# Designing a minibinder against a fimbrial-type adhesion protein

This site posed two chemical problems at once. An extended, largely hydrophobic stretch of the target offered backbone hydrogen bonds and nonpolar packing, while nearby loops presented acidic side chains and exposed backbone. The target was a fimbrial-type adhesion domain-containing protein from Enterobacterales, and the binder was a 65-residue miniprotein with three strands and a helix.

Target sequence: MKLSKITLCLASAAFMLSANAFAAGDNTSGSLHATGQILDATCTIDSNQLNQSISLGNIPVSAVTVVSPGAVVAQQDINFTFTNCPTSLTGLGVRFNYTADPAGNYLPNTGDAEGVLVGISSTHDNTALASGAVVNSEDYDASNGGDATVHAKANVYRVDSSVPTGGSIDSISQIVIVYN

Starting binder: DDYDVVIMVVKMKDGRFRAHVYIKLYDDNGNVIKITRYTLRAGKTAKDLEELIRRAYALALSKVQ

All structures and outcomes here were computed by a model, and none was measured in an experiment.

The binder's first strand paired with the target's N-terminal stretch, while its second and third strands faced the loops. Each trial made replacements in the binder and was compared with the working design, the best one up to that point.

## Trial 1

Arg16Ile + Arg18Ile + Arg37Tyr was expected to reduce affinity. In the binder's second strand, Arg16 had formed a salt bridge with target Asp112, and Arg18 had hydrogen-bonded to the backbone of target Asn109 and Gly111. Third-strand Arg37 had paired with target Glu114 and Asp160. The variant could not be placed confidently, plausibly because three positive charges facing acidic loops were gone.

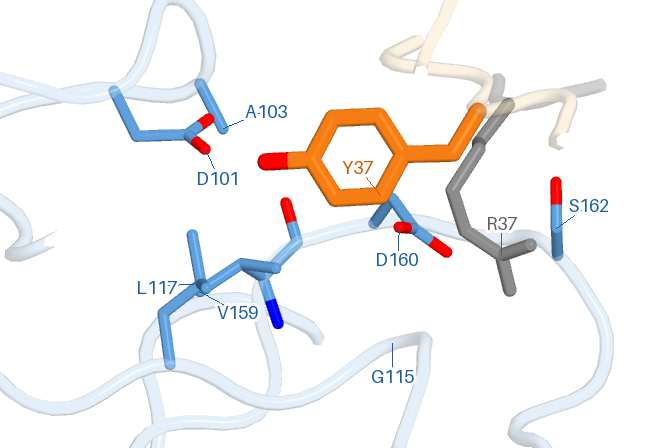
Arg37Tyr, laid onto the earlier pose near target Asp101, Asp160 and Ser162, with the old side chain gray, the new one orange and target residues blue. Here and below, any dashes link polar atoms that lie close in one sampled model; the discussion ignores those that don't recur across predictions.

## Trial 2

Asp2Asn + Asp4Tyr + Val6Glu was less likely to bind, by the model, and its position on the target became uncertain. Both first-strand aspartates had only grazed the target, whereas Val6 had rested against target Pro102. Glutamate may have suited that nonpolar contact poorly, especially with target Asp101 nearby.

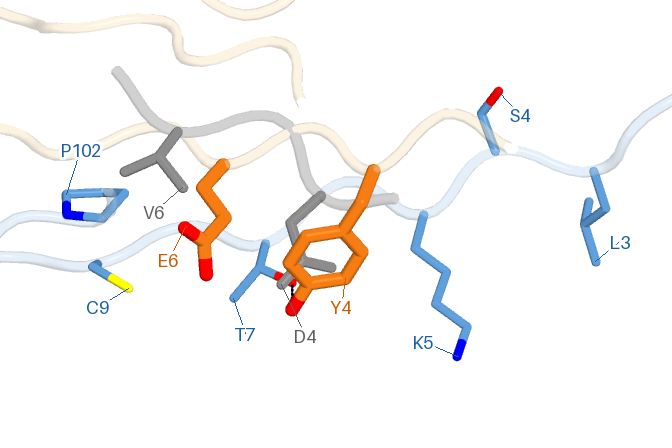
Val6Glu and Asp4Tyr with target Ser4, Lys5, Thr7 and Pro102.

## Trial 3

Tyr3Phe + Arg37His + Tyr57Phe was predicted to be damaging. The binder's Tyr3 had lain against target Met1, Lys2 and Leu3, and its helical Tyr57 had brushed target Ile6. No reliable complex emerged. Both phenylalanines preserved a ring, so suspicion fell on histidine, which is shorter than arginine and usually too weakly charged to replace its salt bridges.

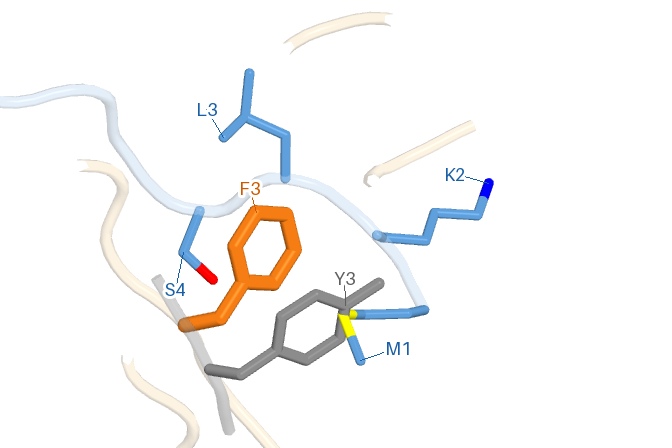
Tyr3Phe with target Met1, Lys2, Leu3 and Ser4.

## Trial 4

Asp1Glu + Arg18Tyr + Arg41Gln was expected to be a weaker binder, and its docking was unresolved. The binder's Asp1 had bonded to target Lys2 through backbone, which glutamate could also supply. The likelier costs were Arg18's hydrogen bonds and the salt bridges from third-strand Arg41 to target Asp112 and Glu114.

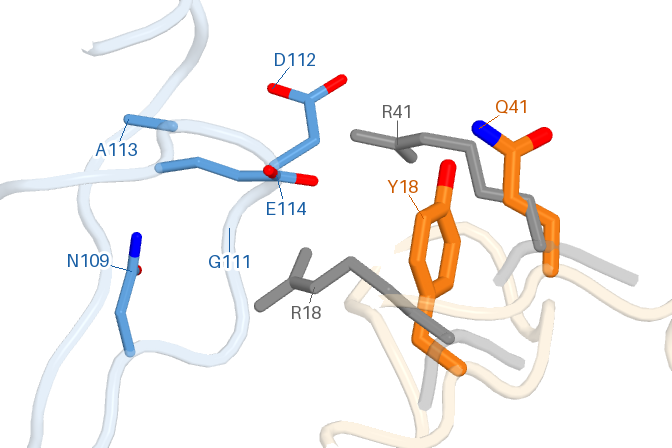
Arg18Tyr and Arg41Gln with target Asn109, Gly111, Asp112 and Glu114.

## Trial 5

With Asp2Pro + Val10Lys + Arg41His, predicted affinity fell and no dependable binding mode remained. Proline removed a backbone hydrogen-bond donor near the start of the binder's pairing strand, and lysine replaced a valine that had touched target Thr110. Histidine probably could not sustain Arg41's salt bridges. Any of these might have contributed.

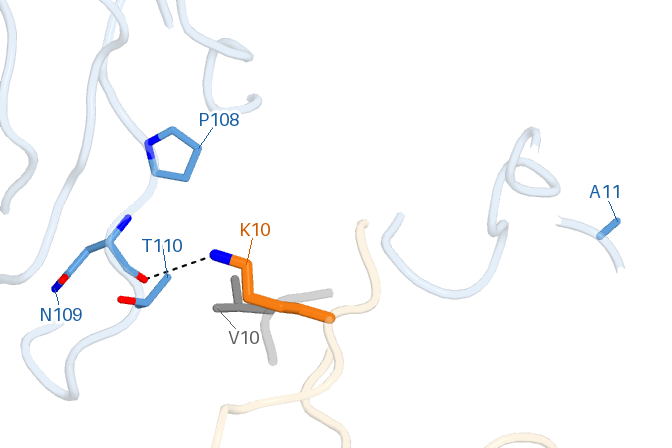
Val10Lys with target Pro108, Asn109 and Thr110.

## Trial 6

Lys11Arg + Ile35Leu was predicted to be tolerated, but brought no gain and was not kept. Binder position 11 still only skimmed target Thr110. In the third strand, leucine reproduced isoleucine's packing against target Ala103 and Asp160 and its backbone bonds to target Ser161, although binder Lys34 lost contact with that serine.

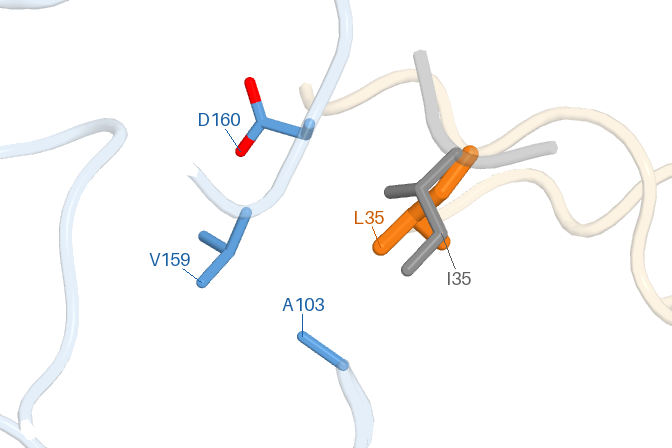
Ile35Leu with target Ala103, Val159 and Asp160.

## Trial 7

Val5Thr + Arg18Lys + Ile35Val left expected affinity about the same. The binder's Thr5 preserved strand pairing and added packing against target Ile6. Its Lys18 kept the bonds to the backbone of target Asn109 and Gly111 and gained a salt bridge to target Glu114, but the shorter Val35 lost steady contact. Gains and losses may have cancelled, and the working design stayed unchanged.

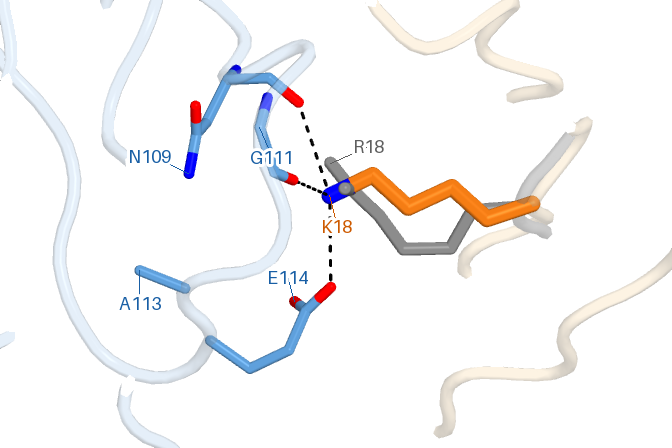
Arg18Lys with target Asn109, Gly111 and Glu114, the old binder laid onto the new pose.

## Trial 8

Tyr3Asp + Val6Ile + Tyr22Phe was less likely to bind, by the model, which found no convincing placement. Aspartate removed the binder ring that had covered the target's first residues, and isoleucine added bulk beside target Pro102. In the binder's second strand, Tyr22 had hydrogen-bonded to target Asp101, which phenylalanine's side chain cannot do.

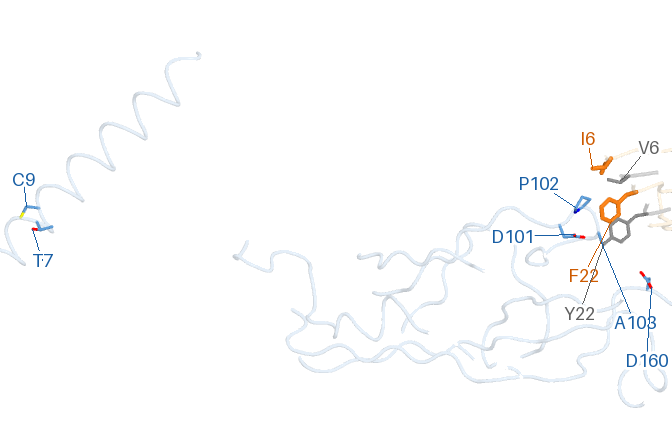
Tyr22Phe and Val6Ile with target Asp101, Pro102 and Ala103.

## Trial 9

Asp4Asn + Met8Phe + Lys11Arg was expected to be a much stronger binder and became the working design. In the binder's first strand, Phe8 kept methionine's contacts with target Ala11, Asp101 and Pro102 and also reached target Pro108, while Asn4 and Arg11 made only glancing contact. Elsewhere, binder His20 gained a hydrogen bond to target Glu114, and binder Ile35 lost some contacts. Aromatic rings pack well against prolines, making Phe8 a plausible contributor, though it was never tested alone.

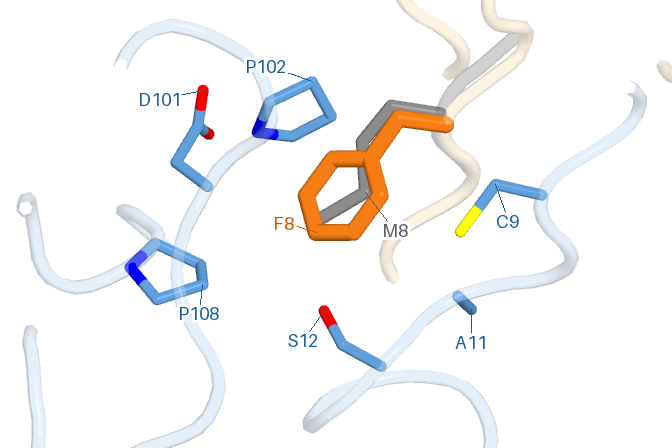
Met8Phe with target Ala11, Asp101, Pro102 and Pro108, the old binder laid onto the new pose.

## Trial 10

Arg16His + Phe17Trp was expected to reduce affinity. The binder's His16 lost the salt bridge to target Asp112, and neither residue at position 17 touched the target consistently. Other contacts shifted in both directions. The missing charge pair offered the simplest explanation, although tryptophan could also have disturbed the binder's own packing.

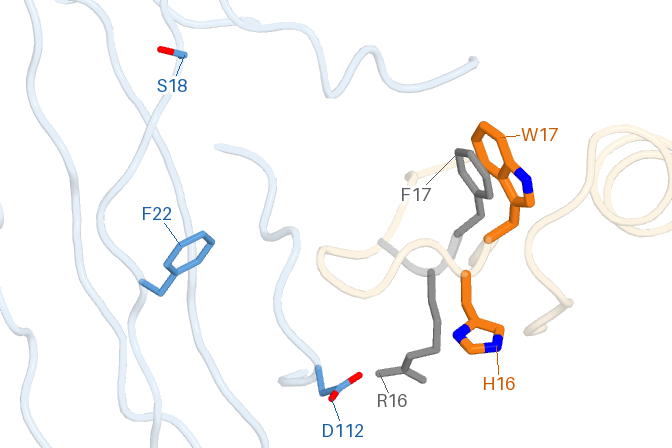
Arg16His and Phe17Trp with target Ser18, Phe22 and Asp112.

## Trial 11

Phe8Asp + Lys13Tyr was predicted to be severely damaging, leaving no trustworthy model of the complex. Aspartate put a negative charge where the binder's ring had lain against two target prolines and target Asp101. Tyrosine removed the charge of Lys13, which had reached from a binder loop to form a salt bridge with target Asp170.

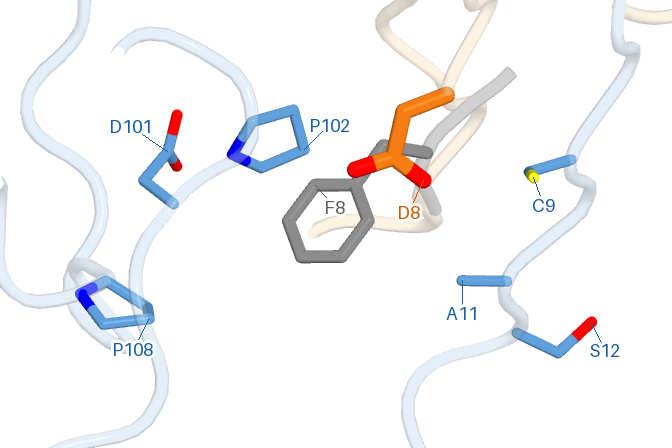
Phe8Asp with target Asp101, Pro102 and Pro108.

## Trial 12

Lys13Asn + Thr39Asn + Lys63Phe was expected to be a weaker binder. Its Asn13 hydrogen-bonded to target Thr110 and Asp170 but could not form the salt bridge. Third-strand Asn39 still touched target Glu114 but lacked threonine's hydrogen bond, and helix position 63 had no steady contact either way. The new neutral bonds apparently did not repay the losses.

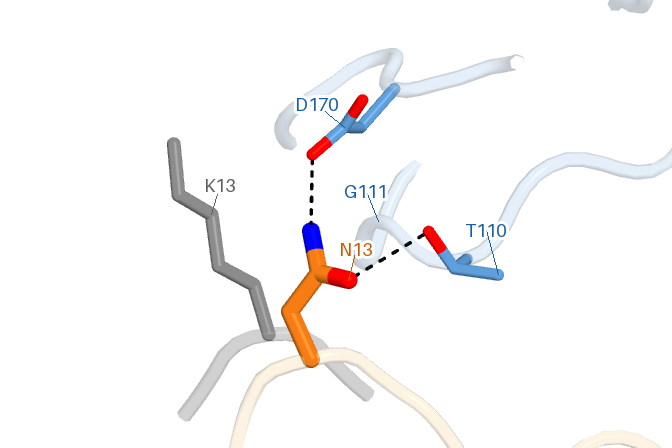
Lys13Asn with target Thr110, Gly111 and Asp170.

## Trial 13

Asp2His + Tyr22Ile + Ile35Met was far less likely to bind, by the model, and had no well-defined position. The binder's Asp2 had been peripheral, and its Ile35 had packed only against target Ala103. Tyr22Ile seemed the likeliest cause, since it removed both the hydroxyl bonded to target Asp101 and the ring over target Pro102 and Ala103.

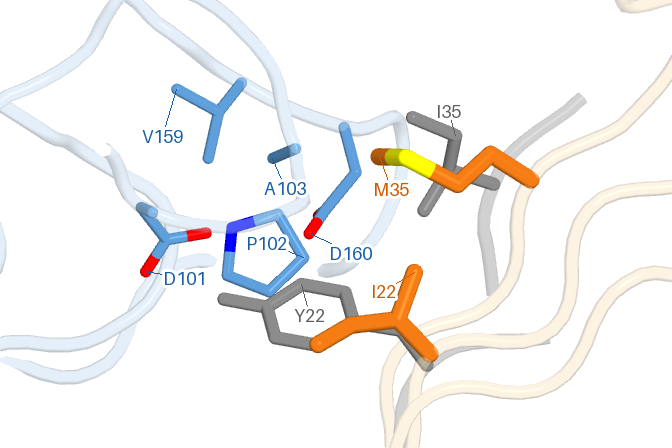
Tyr22Ile and Ile35Met with target Asp101, Pro102, Ala103 and Asp160.

## Trial 14

Asp2Ser + Ile35Leu + Leu61Glu was predicted to be advantageous, and all three replacements entered the working design. The binder's Ser2 grazed target Lys2, its Leu35 packed against target Ala103 as isoleucine had, and its helical Glu61 gave up a faint contact with target Ile6. These contacts did not explain the gain.

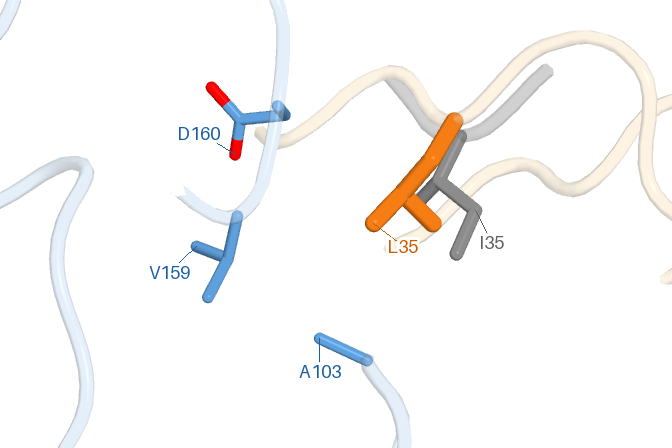
Ile35Leu with target Ala103, Val159 and Asp160.

## Trial 15

Phe8Leu + Met12Leu + Lys13Arg was expected to reduce affinity sharply, and the model could not settle on a complex. Leucine lacked the flat face that the binder's Phe8 had presented to the target prolines. Binder Met12 had touched target Asp112, and Arg13 retained lysine's charge with a bulkier tip. Preserving hydrophobicity and charge was apparently insufficient, so shape probably mattered too.

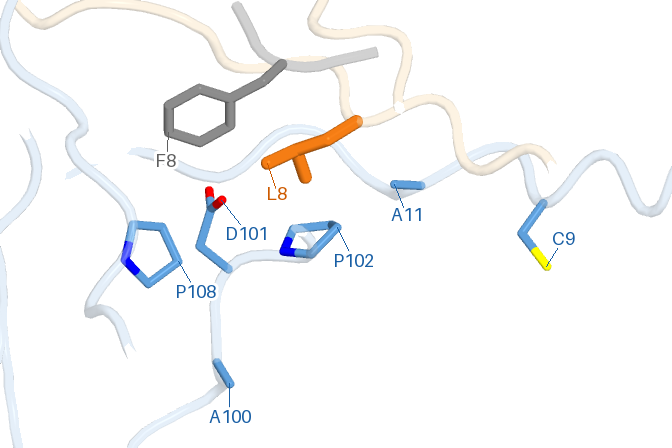
Phe8Leu with target Cys9, Asp101, Pro102 and Pro108.

## Trial 16

Val9Leu + Arg37Ile was expected to be a much weaker binder, with no credible docked arrangement. Its first-strand Val9 had paired with the backbone of target Cys9 and packed against target Leu10, and leucine favors strands less than valine does. Isoleucine could not reproduce Arg37's salt bridges to target Glu114 and Asp160.

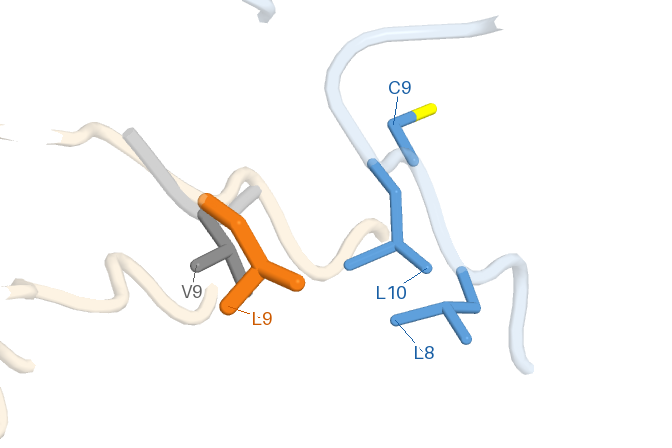
Val9Leu with target Leu8, Cys9 and Leu10, the variant laid onto the earlier pose.

## Trial 17

For Val9Phe + Tyr22Leu + Glu61Arg, the prediction was a large loss of affinity. The binder's Phe9 lost both the backbone bond to target Cys9 and the packing against target Leu10, and other first-strand contacts disappeared too. Its Leu22 still touched target Pro102 and Ala103 but lost the bond to target Asp101, while Arg61 made no steady contact. Binder Arg37 gained a salt bridge to target Asp101, which apparently could not compensate.

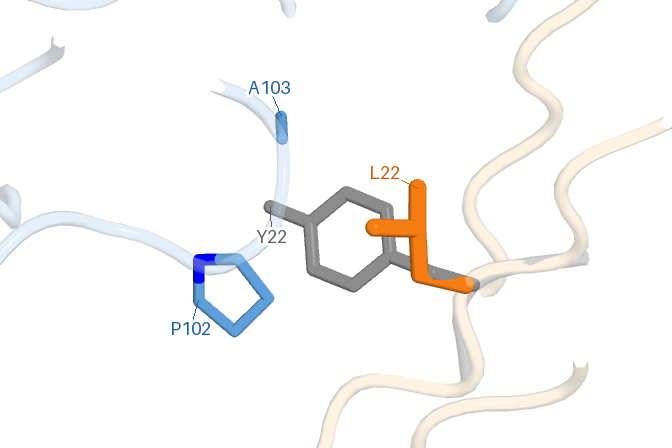
Tyr22Leu with target Pro102 and Ala103, the old binder laid onto the new pose.

## Trial 18

Val10Gln + His20Lys was expected to enhance affinity and was carried forward. The binder's Val10 had by then only brushed the target, whereas Gln10 hydrogen-bonded to the backbone of target Asn109. In the second strand, Lys20 traded histidine's hydrogen bond to target Glu114 for a salt bridge with target Asp101. Binder Leu35 also paired with the backbone of target Ser161. Both replacements suited these polar loops, but their contributions were not separated.

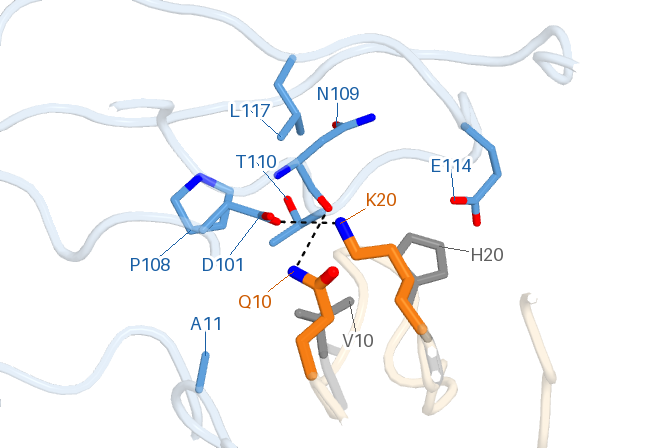
Val10Gln and His20Lys with target Asp101, Asn109 and Glu114.

## The final design

The best design overall carried Asp2Ser + Asp4Asn + Met8Phe + Val10Gln + Lys11Arg + His20Lys + Ile35Leu + Leu61Glu. Its interface was modelled confidently, and it was expected to be a much stronger binder than the starting design.

Final binder: DSYNVVIFVQRMKDGRFRAKVYIKLYDDNGNVIKLTRYTLRAGKTAKDLEELIRRAYALAESKVQ

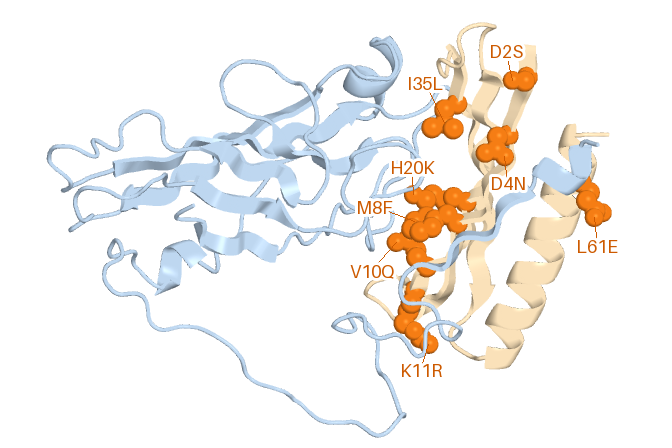
The whole final complex, with the target pale blue, the binder pale orange and side chains that differ from the start as orange spheres.

## What this target wants from a binder

The predictions favored a first strand with β-branched residues at binder positions 5, 7 and 9, pairing with the backbone between target Lys5 and Ala11. They also favored binder Val6 against target Pro102, an aromatic ring at position 8 against target Pro102 and Pro108, and tyrosine at 22, whose hydroxyl could reach target Asp101.

Across the acidic loops, the model preferred long, positively charged binder side chains: Lys13 for target Asp170, Arg16 for target Asp112, Lys20 for target Asp101, Arg37 for target Glu114 and Asp160, and Arg41 for target Asp112 and Glu114. Arginine or lysine at binder position 18 and glutamine at 10 supplied hydrogen bonds to loop backbone, while threonine at 39 bonded to target Glu114. Isoleucine or leucine at binder position 35 covered target Ala103.

The predictions argued against neutralizing the binder's salt-bridging residues, placing acids at positions 6 or 8, enlarging Val9 or removing Tyr22's hydroxyl. Because every trial combined replacements, these preferences remained inferences, best supported at positions such as 22 and 37, where several different substitutes all accompanied weaker predicted binding.